Student: The target is Suppressor of fused protein (SUFU) from Planctomycetia, possibly a single domain of it: MAGADASAVVRRHLRWFFAGHAYRARQWTLGPAAEELPRLRVAEFAPGPRTGLWVYATVGAWEARDDPRLEFLIAAPERDPRHVELVTMAAWYHGRRGLGAGHTLPIGEPWLPGSSCDYFLVSLPYPFGPELEVCNLRDGHLHFLWLLPITAAEREFKVREGVEALEQRFDASALEYWVPDRASVV

The starting minibinder is: MDELIEKYSKELKKITLKTQEEYEEYIEKAIKEYKEKYGKDLKDSPSYFDVAFLAWQALIRGR

The two are predicted to dock like this:
């Protein structure tokens, strides 16, 4: 009951922020997540007033871990069920190991076929801002974090030099984070 | 890393899993083999997460 209530709030938050975008509820059933996070859903938003990108955001990742309570999102150049899988994987990973801003997550494969990016950097959702990031609940709040696709070289640079240094490189290059085969900034 | 965990890691980085049934069969086989060799439940090992994660990556490879 309480879990369903909080997920309803999360869903309303997303639909408020992405008002005017075509919405669909998705679920990923392969791997361990269907058994371990049976209530997890993924909100799929088509391009619209907020962004020309497709957005995939979890509804229910907050149930996976209470410290901190998180949801995850991907912004993508095209519709693809891979994004439903990847945000679900991040929610599952978070429940098992904990994720936070600045962490990296190996995909183990390219983000999309032909992509140079095979890791995520877990980041604040800078393209959308704090109005998306912070979802208020009756008794607290949770944060949406962005799964930013990065290259192995960028992940290695982050390990050596820190996330702030990597973010400065992203800013300097005006990072085209939606381009799957983009060049590495490092 | 113990001998069986190293075996699973090497296998999972190379194979493709196409279905949930294949994923579950691999995990169940690993649990059984681990129990037979060490007398322990793989699910109680810290390495279980790593095996499950690599198996999920093998599922991603299958698509």
């Amino acid at each position: 009951m309480a879990g369903a209530d909080a997920s309803a709030v999360v869903r309303r938050h997303l639909r408020w922020f992405f008002a005017g975008h075509a919405y669909r509820a998705r679920q990923w059933t392969l791997g361990p997540a269907a058994e371990e996070l049976p209530r997890l859903r993924v909100a799929e938003f088509a391009p619209g007033p907020r962004t020309g990108l497709w957005v995939y955001a979890t509804v229910g990742a907050w149930e996976a871990r209470d410290d901190p309570r998180l949801e995850f999102l991907i912004a993508a150049p095209e519709r693809d069920p891979r994004h439903v899988e990847l945000v679900t994987m991040a929610a599952w990973y978070h429940g098992r190991r904990g994720l936070g801003a600045g962490h990296t997550l190996p995909i183990g494969e390219p983000w999309l076929p032909g992509s140079s990016c095979d890791y995520f950097l877990v980041s604040l959702p800078y393209p959308f801002g704090p109005e998306l990031e912070v979802c208020n609940l009756r008794d607290g709040h949770l944060h949406f974090l962005w799964l930013l696709p990065i290259t192995a070289a960028e992940r290695e640079f982050k390990v050596r030099e820190g996330v702030e240094a990597l973010e400065q490189r992203f800013d300097a290059s005006a990072l085209e984070y939606w381009v799957p085969d983009r060049a590495s900034v490092v | 890393m113990d001998e069986l965990i190293e075996k699973y890691s090497k296998e999972l980085k190379k194979i493709t899993l196409k279905t949930q049934e294949e994923y579950e069969e691999y995990i169940e086989k690993a649990i059984k083999e681990y129990k037979e060799k060490y007398g322990k439940d793989l699910k109680d090992s810290p390495s279980y997460f790593d095996v499950a994660f690599l198996a999920w990556q093998a599922l991603i490879r299958g698509r």

How does it sit on the target?

Tutor: The structures and binding effects here are all computed estimates, which only experiments could confirm. The binder's third helix supplies most of the interface. Its F49, A52, F53 and W56 cover a target helix bearing M89, W92 and Y93, while its Q57 hydrogen-bonds to nearby target backbone. Binder D50, R61 and R63 form salt bridges with target R97, E109 and E85, respectively. From the second helix, Q20 and Y23 meet the target's L30 to P32 stretch. This design is our first reference, and any variant predicted to bind better replaces it.

Student: Is I60M likely to make the binder stickier?

Tutor: Yes, likely stickier. On the third helix, I60 lies against target R82, E85, M89 and E109. Methionine keeps those neighbors and also reaches target L86 and I107, although binder W56 loses touch with target A33. The longer, unbranched chain probably fits this partly hydrophobic patch better. I60M is carried forward.

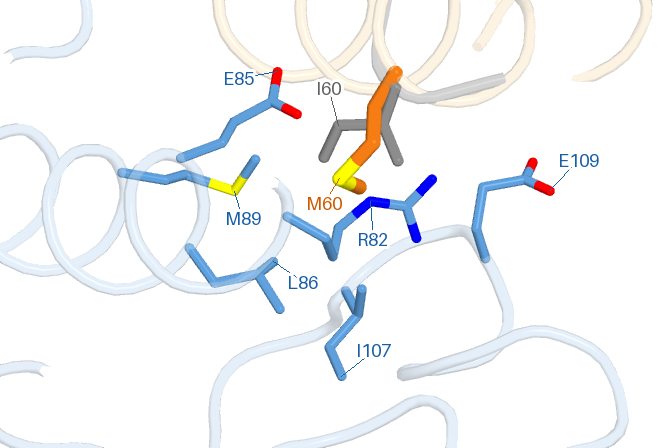
The I60M swap, with the old side chain gray, the new one orange, and target R82, E85, L86, M89, I107 and E109 blue. Only one of the repeated predictions is pictured each time, with dashes for its possible hydrogen bonds; only those that persist from model to model count as bonds in the text.

Student: Is S47A an upgrade?

Tutor: Yes, a predicted upgrade. Neither residue makes lasting contact with the target, so contacts at this position don't explain it. Alanine favors helices more than serine does and may steady the third helix. The reference now carries both I60M and S47A.

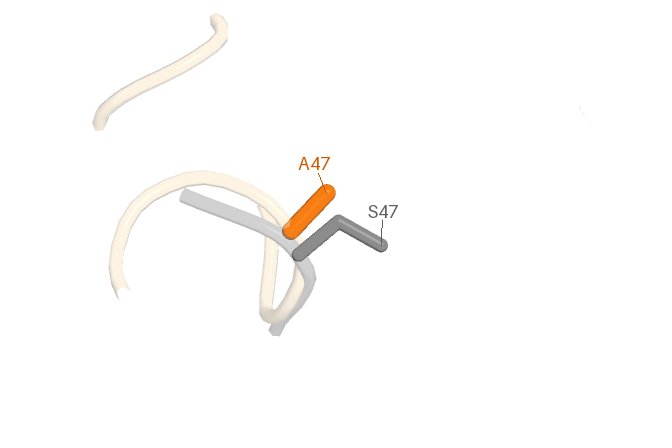
The S47A swap, with no target residue near enough to draw.

Student: What is the expected binding outcome of E28K?

Tutor: Likely comparable to the reference. This second-helix position engages the target with neither glutamate nor lysine, which may be why reversing its charge matters so little. The binder keeps E28.

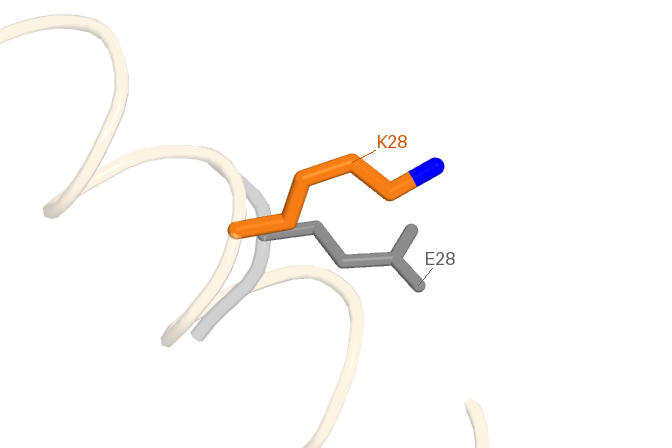
The E28K swap, with no target residue within drawing range.

Student: Quick check on K43R: gain, loss, or wash?

Tutor: A predicted loss. In the reference, K43 reaches from a binder loop to form a salt bridge with target E35. Arginine keeps the positive charge but finds no stable partner, perhaps because its broader tip suits the local geometry less well. K43 stays.

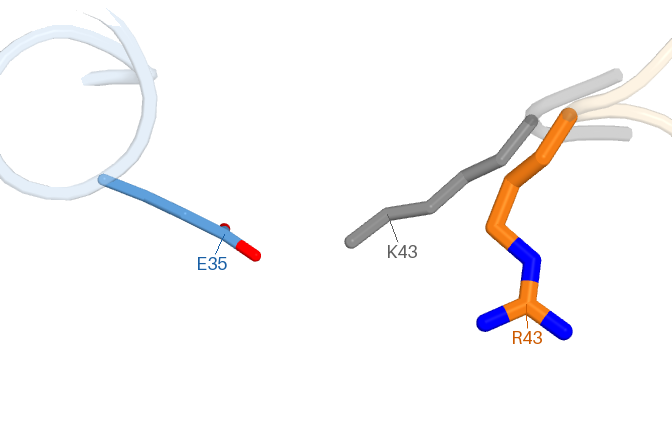
The K43R swap beside target E35.

Student: Verdict on L59D?

Tutor: Strongly detrimental, by prediction. L59, on the third helix, rests against target L30. The variant cannot be placed on the target reliably, so its contacts are unknown. Aspartate probably sacrifices the hydrophobic pairing and adds a charge that is costly to shield from water. L59 stays.

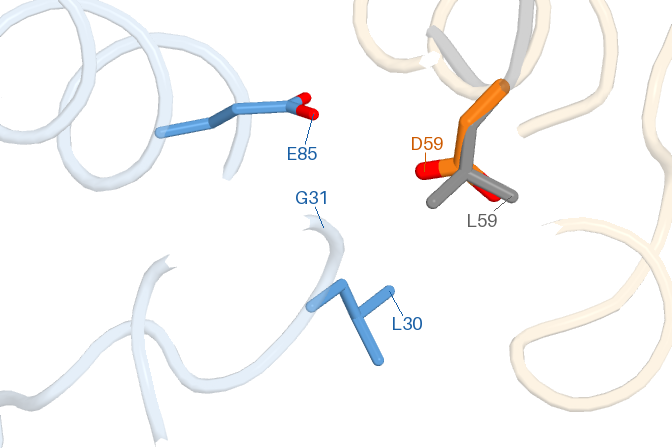
The L59D variant laid onto the reference pose, with target L30, G31 and E85.

Student: Where does Q20E stand relative to the reference?

Tutor: Far behind in predicted binding. Binder Q20 touches target L30 and hydrogen-bonds to the backbone of target G31, whereas the variant has no trustworthy bound arrangement. Glutamate has nearly the same shape, but it is charged and cannot donate a hydrogen bond, and either difference could matter. The swap is dropped.

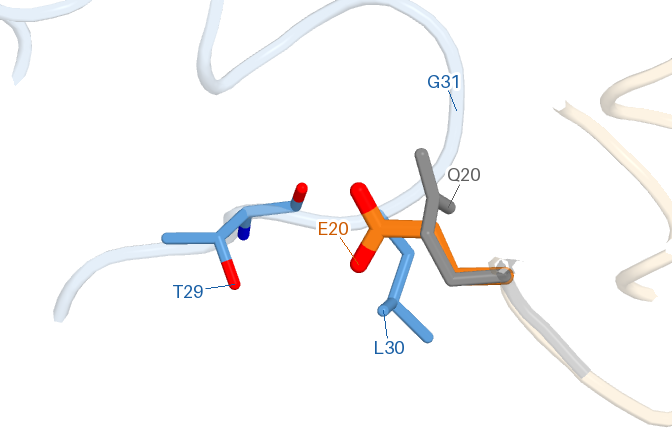
The Q20E variant laid onto the reference pose, with target T29, L30 and G31.

Student: Is W56V likely to make the binder stickier?

Tutor: No, likely much less sticky. Binder W56 nestles among target P32, E85, T88, M89 and W92, and hydrogen-bonds to that E85. Valine keeps target P32 and M89 and picks up W28, but gives up the rest. Binder M60 also loses target I107 and a backbone hydrogen bond to target R82. Valine seems too small to fill this central site, so W56 stays.

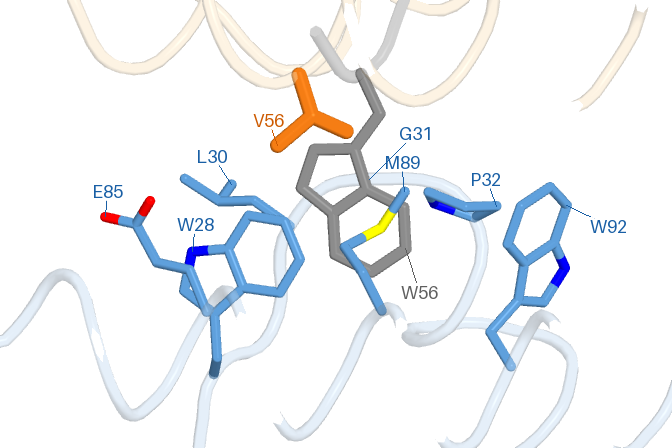
The W56V swap among target W28, L30, G31, P32, E85, M89 and W92.

Student: Is F53L an upgrade?

Tutor: No, more of a sidegrade in the predictions. On the third helix, F53 contacts target M89, W92, Y93 and P106. Leucine holds only W92 and Y93. Elsewhere, binder P46 gains a backbone hydrogen bond to target R97, while binder R63 comes near the like-charged target R82. These changes may offset each other, or covering the aromatic rings may be enough. The reference keeps F53.

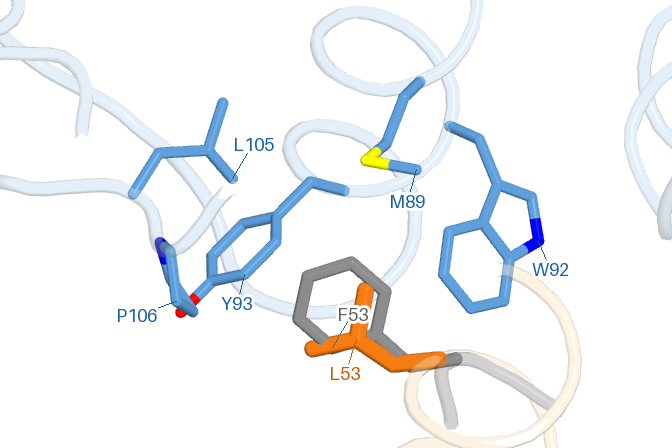
The F53L swap with target M89, W92, Y93, L105 and P106.

Student: What binding outcome is expected for Q20P?

Tutor: Likely severely impaired relative to the reference. Proline still touches target L30, but the hydrogen bond to target G31 disappears, as does binder Y23's contact with that glycine. Proline has no hydrogen-bond donor and may also distort the second helix. It is not kept.

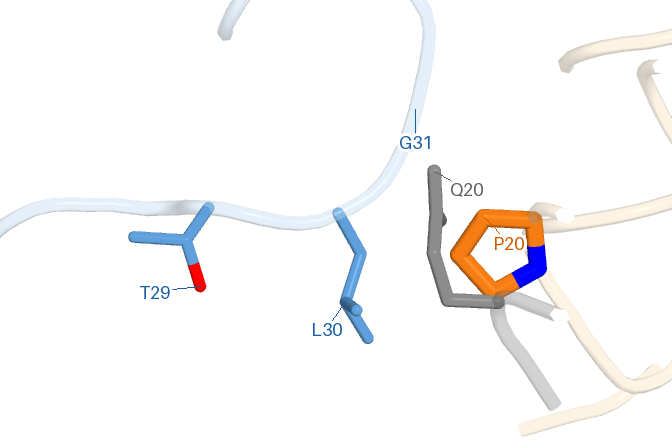
The Q20P swap beside target T29, L30 and G31.

Student: Is Q57M a gain, a loss, or a wash?

Tutor: A large predicted loss. Binder Q57 lies along target I107 and G108 and hydrogen-bonds to the I107 backbone. Methionine only grazes that stretch, and the salt bridge from binder R61 to target E109 goes too. The target's backbone here probably needs a polar partner, which a similarly sized hydrophobic chain cannot be. Q57 stays.

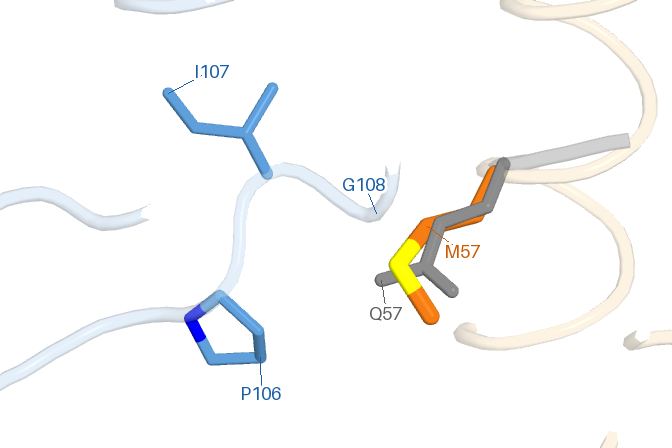
The Q57M swap with target P106, I107 and G108.

Student: Verdict on Y23M?

Tutor: Predicted to be highly detrimental. Both side chains reach from the second helix to target G31 and P32, so the direct partners don't explain it. Farther away, some contacts form, but binder M60 loses target R82, and binder R61 loses its salt bridge to target E109. The rigid ring may help set how the whole binder sits. Y23 stays.

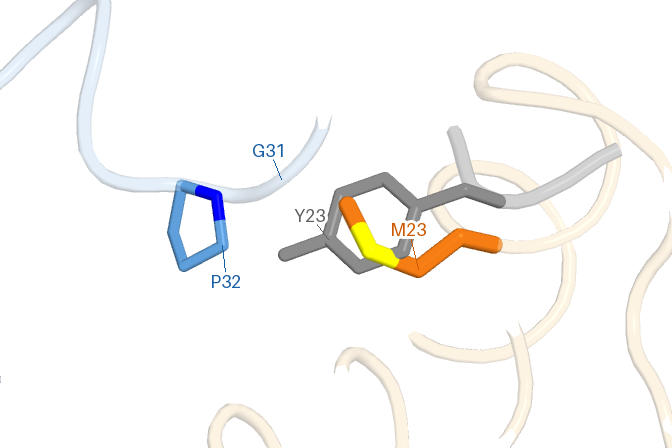
The Y23M swap against target G31 and P32.

Student: Where does the Q20S variant stand?

Tutor: Far behind the reference, as modelled. No dependable placement emerges, so there are no new contacts to compare. Serine can donate a hydrogen bond, but it is probably too short to reach target G31 and lean on target L30 as glutamine does. Q20 stays.

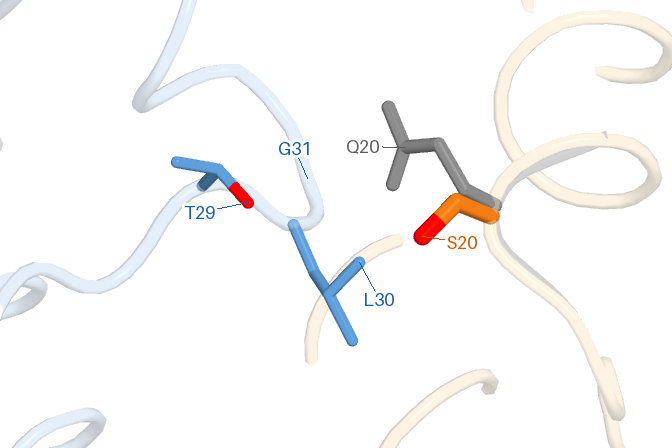
The Q20S variant laid onto the reference pose, with target T29, L30 and G31.

Student: Is W56Y likely to make the binder stickier?

Tutor: No, likely far less sticky. Tyrosine retains target P32, M89 and W92 and adds W28, but loses T88 and the hydrogen bond to E85. Valine loses those too, which suggests that the site depends on the shape of tryptophan's double ring and the placement of its NH. The reference is unchanged.

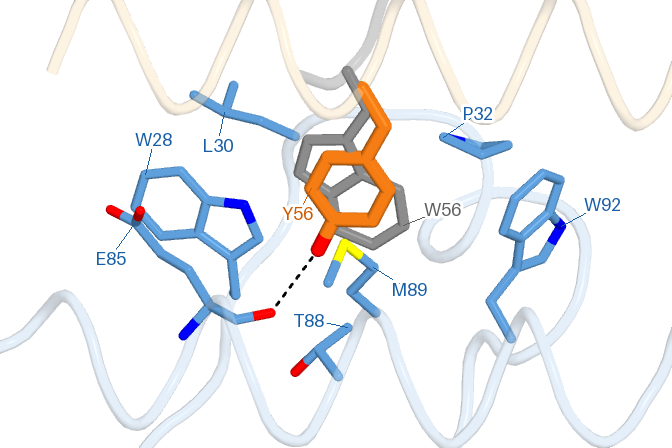
The W56Y swap among target W28, L30, P32, E85, T88, M89 and W92.

Student: Is Q57F an upgrade?

Tutor: No, an expected downgrade. Phenylalanine keeps target I107 and G108 and adds M89 and P106, but cannot make glutamine's hydrogen bond to the backbone. Binder M60 also slips from target R82 and I107. The added packing may explain why this costs less than methionine does. Q57 is retained.

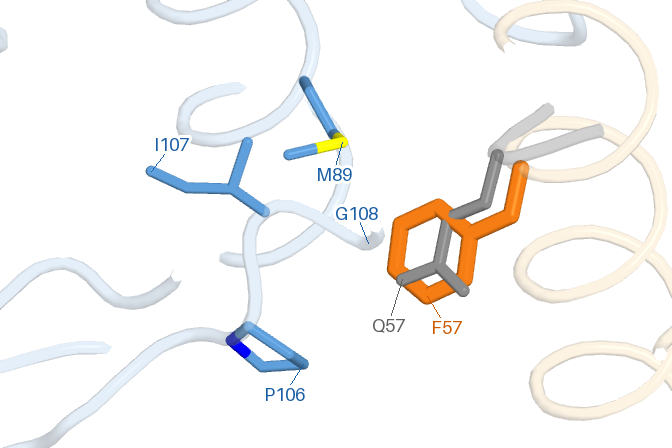
The Q57F swap with target M89, P106, I107 and G108.

Student: What is the expected outcome of R61Q?

Tutor: Binding is likely much impaired relative to the reference. Near the end of the third helix, R61 lies against target E109 and forms a salt bridge with it. Glutamine instead hydrogen-bonds to the backbone of target G108, and binder M60 loses its backbone bond to target R82. The neutral contact apparently cannot replace the charge pair, so R61 stays.

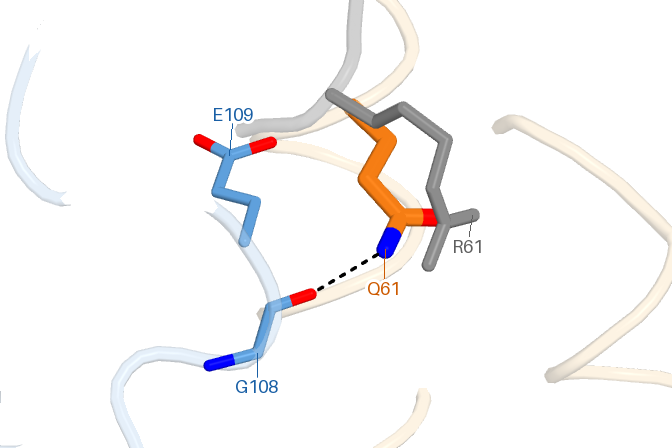
The R61Q swap beside target G108 and E109.

Student: Which design comes out best overall?

Tutor: The one carrying I60M and S47A. It is predicted to bind far better than the start, with a confidently modelled interface: MDELIEKYSKELKKITLKTQEEYEEYIEKAIKEYKEKYGKDLKDSPAYFDVAFLAWQALMRGR

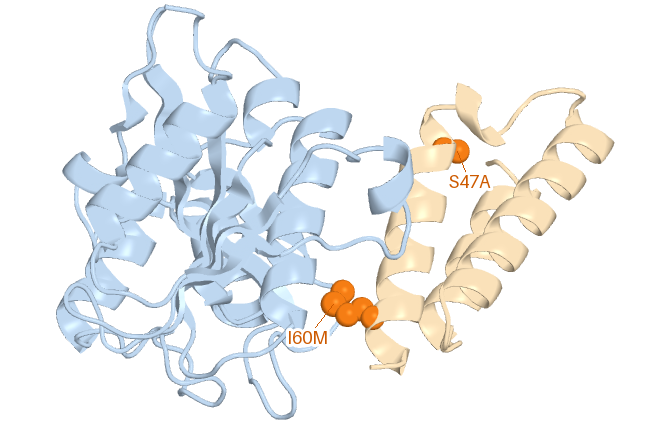
The final complex, with the target pale blue, the binder pale orange, and the side chains from S47A and I60M as orange spheres.

Student: So what does this target want from a binder?

Tutor: The predictions favor a hydrophobic helix face over target M89, W92 and Y93, with tryptophan at binder position 56 also bonding to target E85. Around it, they favor leucine at 59, methionine at 60 and tyrosine at 23, while 53 accepts phenylalanine or leucine. Away from the contacts, alanine is preferred to serine at 47, and 28 tolerates either charge tried.

They also favor specific polar partners: glutamines at binder positions 20 and 57 for the backbone of target G31 and I107, lysine at 43 for target E35, and arginine at 61 for target E109. Binder Y48, F49, D50, A52 and R63 contact the target too, but no variant tests them. The predictions argue against shrinking the tryptophan, putting aspartate against target L30, or giving up those hydrogen bonds and salt bridges, even through swaps that look as mild as Q20E or K43R.